Side-chain changes in a minibinder against a Rickettsiales RNA pyrophosphohydrolase

The binder covers a mixed surface on its target, an RNA pyrophosphohydrolase from Rickettsiales. The surface includes a patch rich in aromatic side chains, a charged region where arginines and lysines lie among acidic residues, and a loop that presents isoleucine, lysine and proline in succession. Every structure and outcome here is a computational prediction, untested by experiment.

Target sequence: MSDLYRLGIGIMMINQNDQVFVAERIKPKGAWQMPQGGIDKNESPKKALYREAMEEMGTNNFSIITESKNWYQYDFPLIYQNKWFNGKYRGQKQKWFLLKFLGDDNEININLYTPEFADWKWIDINKLENIIVDFKKSMYKKFQMNLRK

Starting binder sequence: MLEEIEYVLDLLAEVYQAFDAGDKEKVEETIEKAKEAVKEIGWEDLIGIMDAFEKVDLNNESAFEDAVMKMQDYFLVALEYEEAKEAQ

This is the structural model for those sequences.
Amino acid sequence: MSDLYRLGIGIMMINQNDQVFVAERIKPKGAWQMPQGGIDKNESPKKALYREAMEEMGTNNFSIITESKNWYQYDFPLIYQNKWFNGKYRGQKQKWFLLKFLGDDNEININLYTPEFADWKWIDINKLENIIVDFKKSMYKKFQMNLRK
Amino acid sequence: MLEEIEYVLDLLAEVYQAFDAGDKEKVEETIEKAKEAVKEIGWEDLIGIMDAFEKVDLNNESAFEDAVMKMQDYFLVALEYEEAKEAQ
Repeated sequence: MSDLYRLGIGIMMINQNDQVFVAERIKPKGAWQMPQGGIDKNESPKKALYREAMEEMGTNNFSIITESKNWYQYDFPLIYQNKWFNGKYRGQKQKWFLLKFLGDDNEININLYTPEFADWKWIDINKLENIIVDFKKSMYKKFQMNLRK
Repeated sequence: MLEEIEYVLDLLAEVYQAFDAGDKEKVEETIEKAKEAVKEIGWEDLIGIMDAFEKVDLNNESAFEDAVMKMQDYFLVALEYEEAKEAQ
């Protein structure tokens, strides 16, 4: 079928205590994730980063520590690959950014635009695997391993 | 609940199919079906997100594809979460 992937970015934002920003979906309860979104046509990954950060966290007050060299990809479930987008895409691939938050917590606003999240918090990086949904864990583990390099 | 989430995902695939066919009325009708399915699940809190999805400019192909992808990802995560609960 198609070998195309829809392009996106992911955000791993840490505070001064090396805790990671996560947001809880409105439904189901307990489904936490790091922010992520698509790259628009003619948009660079960095431009998408600033747009998605404002849309999902309500702030651009951060510095970029690392933009991933690799794209981290996942395939859509097989049963959907031929249905979704009329089979145009096999899955998604994402550039991931490690960010250092430079502001105060009151600058974070998950309700600034159309809200996707019910809550947010800082968690220790060691607890991140416990809350990431299964189909994204492989991608997250690969990104985390590359950060140690 | 798995069947209900799968139905929403099927409707989201149909939304894109209607969009790709240039059938704007079908896009709107199918989004409304998805909203009703979400209400029947008892997830009324999500209707705000779906209202915003409904307002995406259909003349902006890139924005519409991104909106469809975000909705599909949202319900795919929900499906996986429910599958994990039922496997327990």

The binder is a helical protein of 88 residues. Its helix 4 supplies most of the interface, while helix 1 meets the target around Tyr80, Trp84 and Phe85, and helix 3 lies beside target Ile26 and Lys27. Each variant makes one change to the current lead, which at first is the starting design.

V68L lengthens a helix 4 side chain that rests against target Phe85. The modelled interaction stays about the same. Leucine keeps the contact with the ring, and although new contacts appear elsewhere, including binder Met69 with target Trp84, the extra carbon seems to offer no net benefit. The starting design remains the current lead.

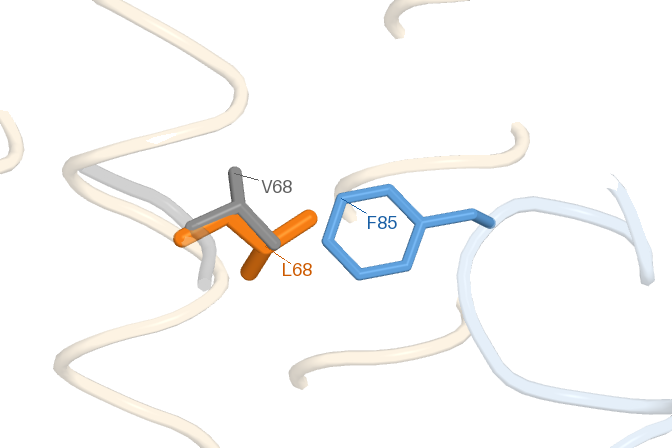
V68L beside target Phe85, with the old side chain in gray, the new one in orange and the target residue in blue. In every panel, a dashed line is a polar contact in that particular model; the text follows the consensus of the predictions, so the two can differ.

Y74D replaces a helix 4 tyrosine that lies against target Arg25 and hydrogen bonds to the backbone of Ile26 and Lys27. The modelled interaction gets weaker. Aspartate forms a salt bridge with Arg25, but the backbone bonds disappear, and binder Trp43 and Leu46 lose their contacts with the same target loop. A charge pair probably cannot replace a long ring that both reaches the loop and supports the packing around it. Tyr74 stays.

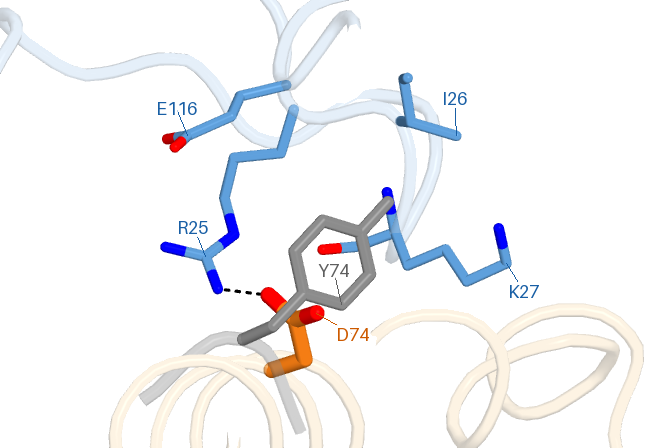
Y74D with target Arg25, Ile26, Lys27 and Glu116.

A78L enlarges a helix 4 alanine that only grazes target Pro28. This makes the modelled interaction stronger. Leucine sits against both Lys27 and Pro28 of the target, while binder Tyr74 gives up its packing against Lys27 and binder Ser62 gains contact with target Asp40. The longer side chain likely fills space that alanine leaves open, meeting the proline ring and the hydrocarbon part of the lysine. The A78L variant becomes the current lead.

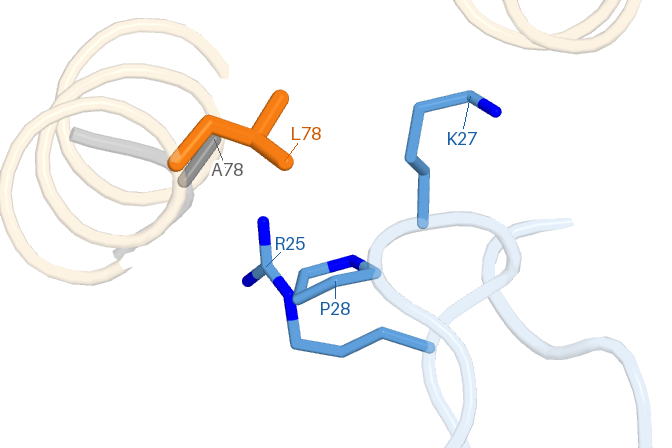
A78L with target Arg25, Lys27 and Pro28.

L9F puts a ring on helix 1, where leucine contacts target Tyr80. The modelled interaction becomes much weaker, and the change is dropped. Phenylalanine touches both Tyr80 and Trp84 of the target, but binder Glu80 loses contact with target Phe135. The rigid ring may disturb how the neighboring helices sit, though the contacts do not account for so large a loss.

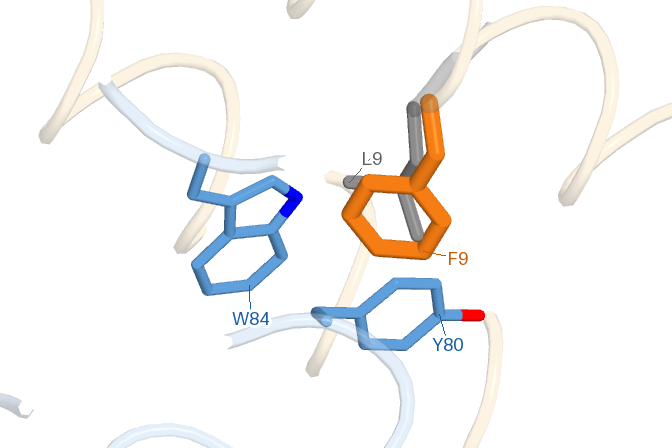
L9F with target Tyr80 and Trp84.

L9W places a larger ring at the same position, again replacing the leucine beside target Tyr80. The result is a weaker modelled interaction, though less so than with phenylalanine. Tryptophan reaches target Tyr80, Lys83 and Trp84, and other contacts form nearby, but binder Glu65 and Gln72 lose their packing with target Tyr89 and Phe85, respectively. Size alone does not explain the pair of results. Both rings may fit less well than leucine, with tryptophan's added contacts partly compensating. Leu9 is retained.

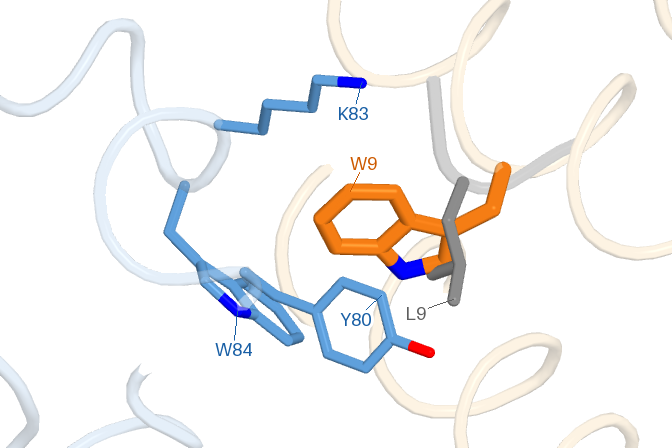
L9W with target Tyr80, Lys83 and Trp84.

L79V shortens a helix 4 leucine that makes only glancing contact with target Tyr80. The modelled interaction is essentially unchanged. Valine has no consistent contact with the target, which suggests that the original touch contributes little. The current lead keeps its leucine.

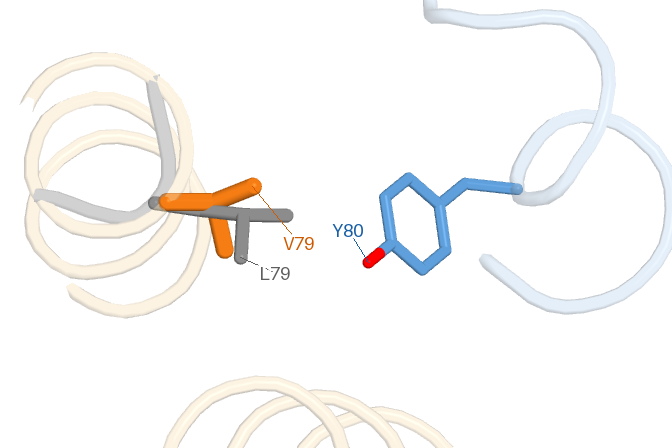
L79V with target Tyr80.

V68F exchanges the helix 4 valine beside target Phe85 for an aromatic residue. The modelled interaction weakens, so valine stays. The new ring still meets Phe85, but binder Gln72 no longer does. Binder Glu65 also loses its packing with target Tyr89, and binder Lys70 its salt bridge with target Glu116. Since leucine is tolerated here, the site seems to have room for a modest aliphatic group, while a ring crowds its neighbors.

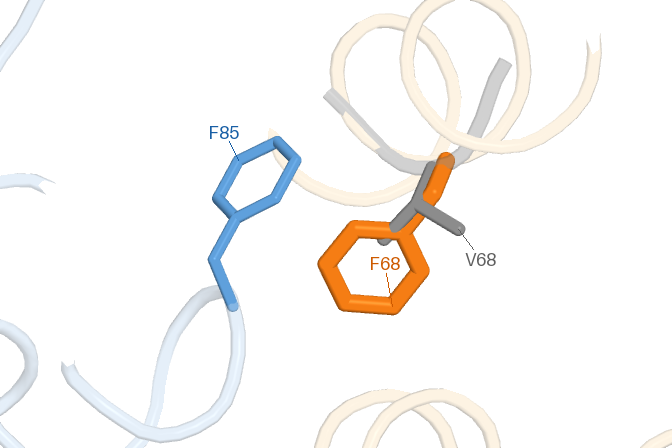
V68F with target Phe85.

V77A trims a helix 4 valine nestled among target Arg25, Val133 and Phe135. The modelled interaction holds about steady. Alanine only brushes Arg25, while binder Met69 gains contact with target Trp84 and binder Asp73 hydrogen bonds to the target's Tyr74. These gains may offset the lost packing, so a well-surrounded residue is not necessarily an essential one. The change is not carried forward.

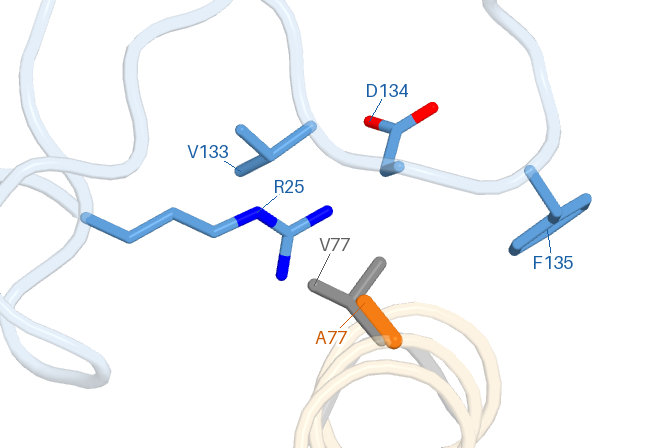
V77A with target Arg25, Val133, Asp134 and Phe135.

A52Q introduces a longer, polar side chain on helix 3, where alanine touches target Thr114. There is no appreciable change in the modelled interaction. Glutamine skims target Thr114 and Glu116 without forming a steady hydrogen bond, so its amide apparently finds no useful partner. Ala52 remains.

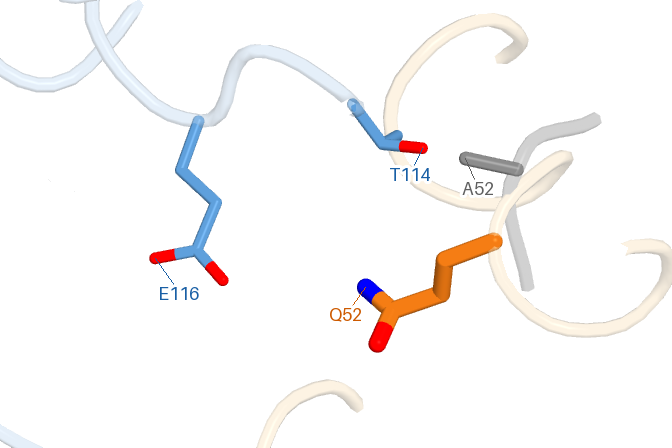
A52Q with target Thr114 and Glu116.

Y16I replaces a helix 1 tyrosine that leans on target Phe85 and Asn86 and hydrogen bonds to Lys88. The modelled interaction gets much weaker. Isoleucine scarcely reaches Asn86, and the binder shifts on the target: helix 1 loses contacts with target Tyr80 and Lys83 and forms others with Trp84. Tyrosine's reach, ring and hydroxyl probably help hold this helix in position, and it is kept.

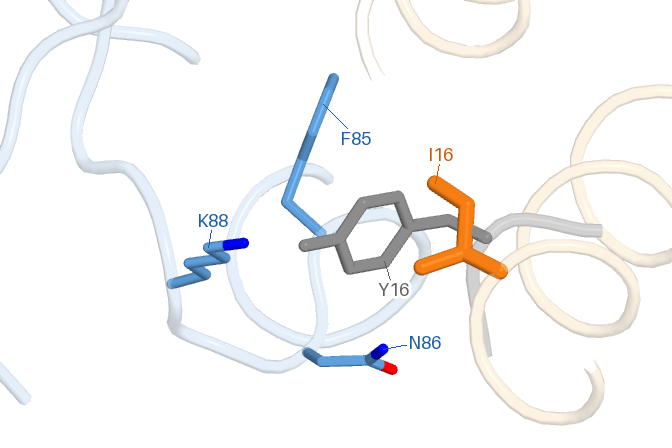
Y16I with target Phe85, Asn86 and Lys88.

S62D adds a negative charge to helix 4. The serine there touches target Asp40, hydrogen bonds to the backbone of target Lys41, and bonds through its own backbone to target Arg6. The modelled interaction gets stronger. Aspartate keeps the Asp40 contact and the bond to the Lys41 backbone, and adds packing and a salt bridge with Lys41. That pairing likely outweighs the nearby negative charge of Asp40 and the loss of both the Arg6 bond and a salt bridge from binder Glu61 to target Lys88. The current lead now carries S62D/A78L.

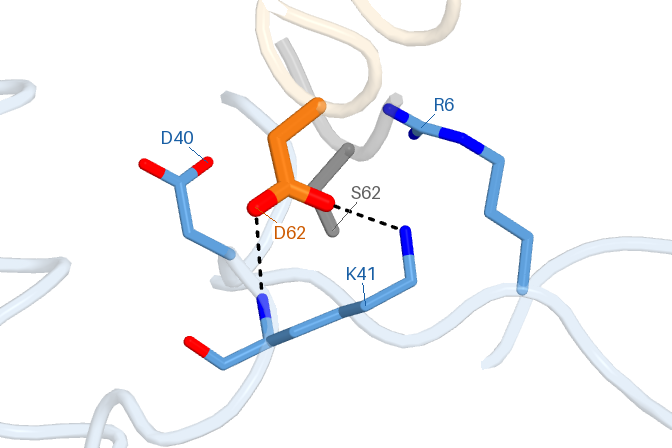
S62D with target Arg6, Asp40 and Lys41.

Y16R substitutes a long, positive side chain for the helix 1 tyrosine, which in the current lead contacts target Phe85 and hydrogen bonds to Lys88. A much weaker modelled interaction follows, and the change is discarded. Arginine still reaches Phe85, but puts a positive charge beside Lys88 in place of the hydrogen bond. Helix 1 again trades contacts with target Tyr80 and Lys83 for Trp84. Repulsion may contribute, but neutral isoleucine produces the same trade, so losing the tyrosine is the likelier common cause.

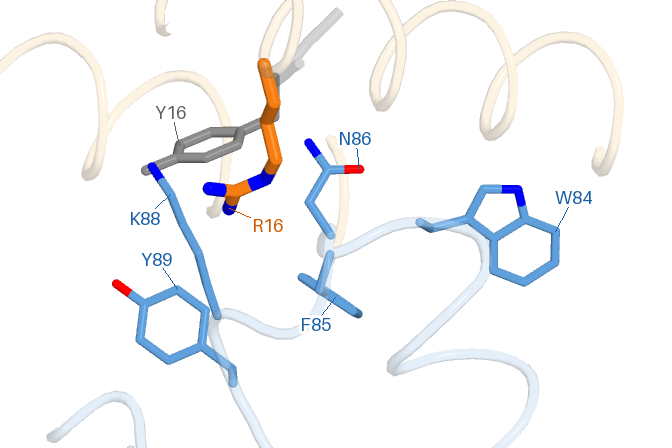
Y16R with target Trp84, Phe85, Asn86, Lys88 and Tyr89.

D62G removes the helix 4 side chain that touches target Asp40 and pairs with Lys41. The modelled interaction comes out weaker. Glycine makes only faint contact with target Arg6 and Asp40, and neighboring binder Glu61 switches its salt bridge from target Lys41 to Lys88. This supports the value of engaging Lys41, although glycine may also loosen the helix. Asp62 stays in the current lead.

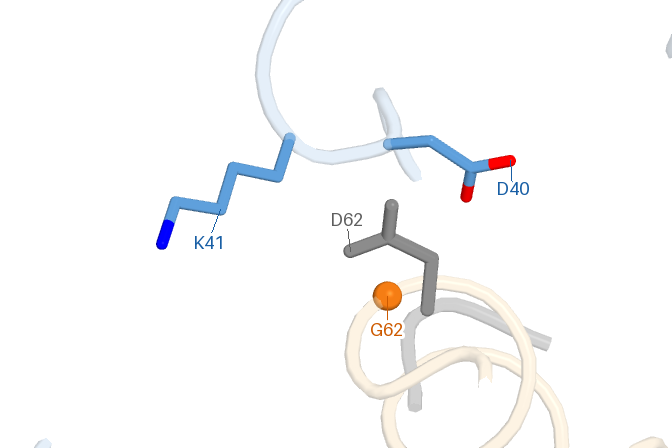
D62G with target Asp40 and Lys41.

E54K reverses the charge of a helix 3 residue that has no regular partner on the target. The modelled interaction is about as strong as before. Lysine finds no partner either, so the position is probably too far from the interface for its charge to matter much. The change is not adopted.

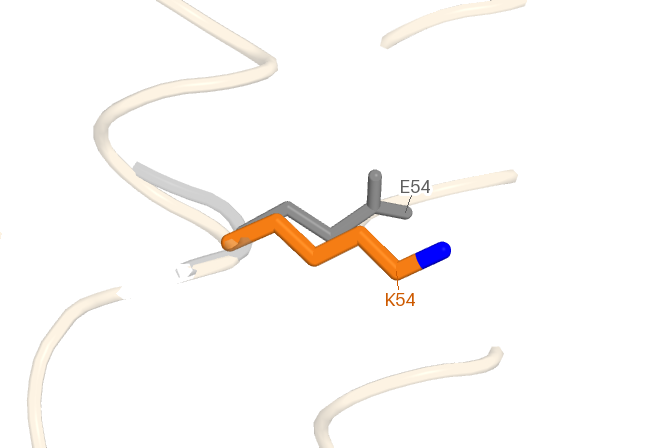
E54K, with no target residue near enough to be drawn.

D66A takes away a helix 4 carboxylate that forms a salt bridge with target Arg6 and hydrogen bonds to the backbone of Gly38, while lying near the negative charge of target Glu52. The modelled interaction weakens sharply. Alanine has only marginal contact with Arg6, and the links from binder Tyr16 to target Lys88 and from binder Glu61 to target Lys41 also disappear. Asp66 appears to be an anchor worth far more than any relief from repulsion, and it is retained.

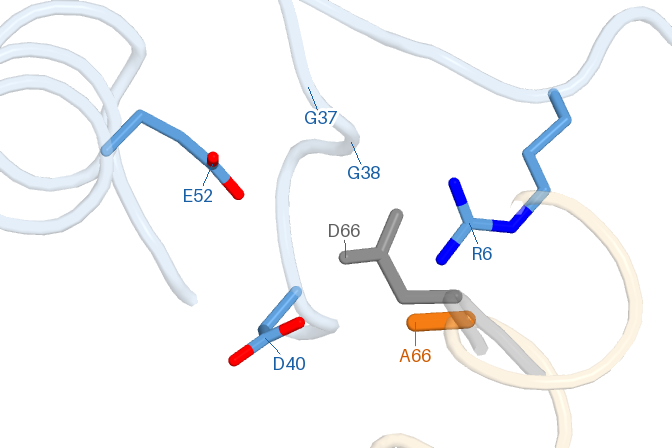
D66A with target Arg6, Gly37, Gly38, Asp40 and Glu52.

D20E adds a methylene group to the helix 1 aspartate that hydrogen bonds to target Asn86. This leaves the modelled interaction weaker. Glutamate lies at the edge of contact with Asn86 and makes no hydrogen bond, and binder Glu61 loses its salt bridge with target Lys41. With the charge unchanged, the likely cause is geometry, the shorter side chain placing its carboxylate better. The current lead keeps Asp20.

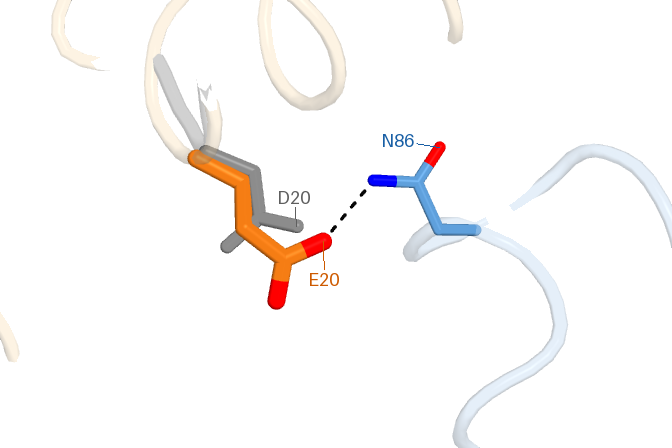
D20E with target Asn86.

D10Y puts an aromatic residue on helix 1 in place of an aspartate paired with target Lys83. The modelled interaction shows little difference. Tyrosine makes no lasting target contact, so the salt bridge seems dispensable, perhaps because water competes well for an exposed charge pair. The current lead is unchanged.

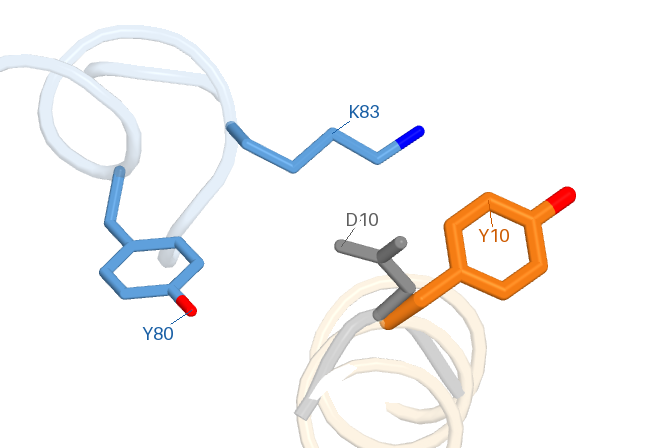
D10Y with target Tyr80 and Lys83.

Q72G strips the side chain from a helix 4 glutamine lying across target Trp84 and Phe85. The modelled interaction is much weaker. Glycine hardly reaches Trp84 and leaves Phe85 altogether, and gains elsewhere, including a salt bridge from binder Asp73 to target Arg25, do not compensate. Glutamine probably provides useful packing against the rings despite being polar, though this variant cannot separate that loss from glycine's tendency to destabilize helices. Gln72 stays.

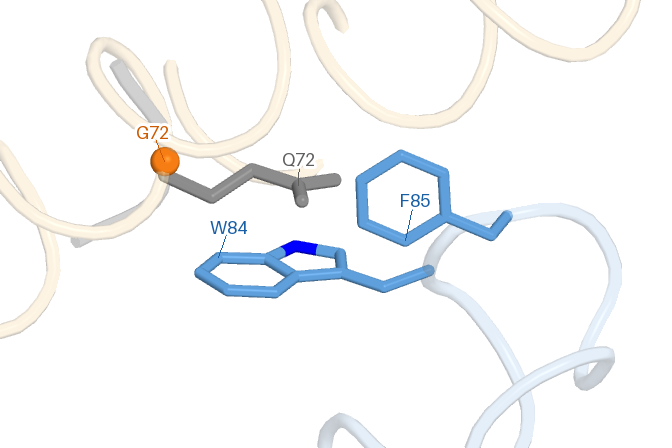
Q72G with target Trp84 and Phe85.

The best design overall is S62D/A78L. Its modelled interaction is much stronger than that of the starting design, and its interface is predicted with confidence.

Final binder sequence: MLEEIEYVLDLLAEVYQAFDAGDKEKVEETIEKAKEAVKEIGWEDLIGIMDAFEKVDLNNEDAFEDAVMKMQDYFLVLLEYEEAKEAQ

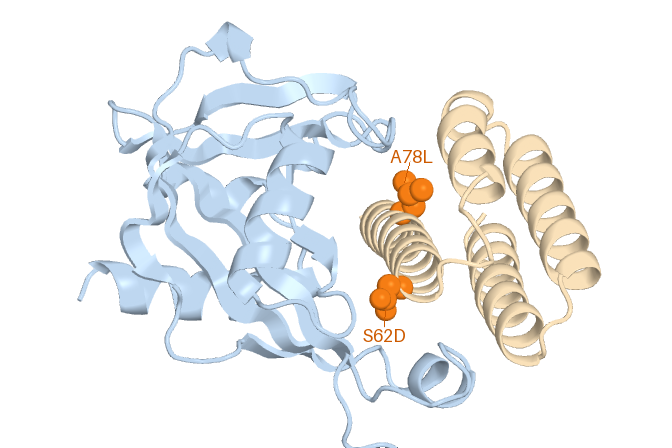
The final complex, with the target in pale blue, the binder in pale orange and the side chains changed by S62D/A78L as orange spheres.

The predictions favor a binder whose helix 4 matches each part of this surface in turn. In the charged region, they favor aspartate at binder position 62 for target Lys41, and at 66 for target Arg6 and the Gly38 backbone. At the aromatic patch, they favor valine or leucine at 68 and glutamine at 72. Along the target's Ile26 to Pro28 loop, they favor tyrosine at 74 for its backbone hydrogen bonds and leucine at 78 for its nonpolar reach. On helix 1, the preferred residues are leucine at 9, tyrosine at 16 for target Phe85 and Lys88, and the short aspartate at 20 for target Asn86.

Binder positions 10, 52, 54, 77 and 79 tolerate the changes tried, without predicted gain. The predictions argue against aromatic rings at 9 or 68, giving up the tyrosines at 16 or 74, lengthening the acid at 20, and cutting back the side chains at 62, 66 or 72.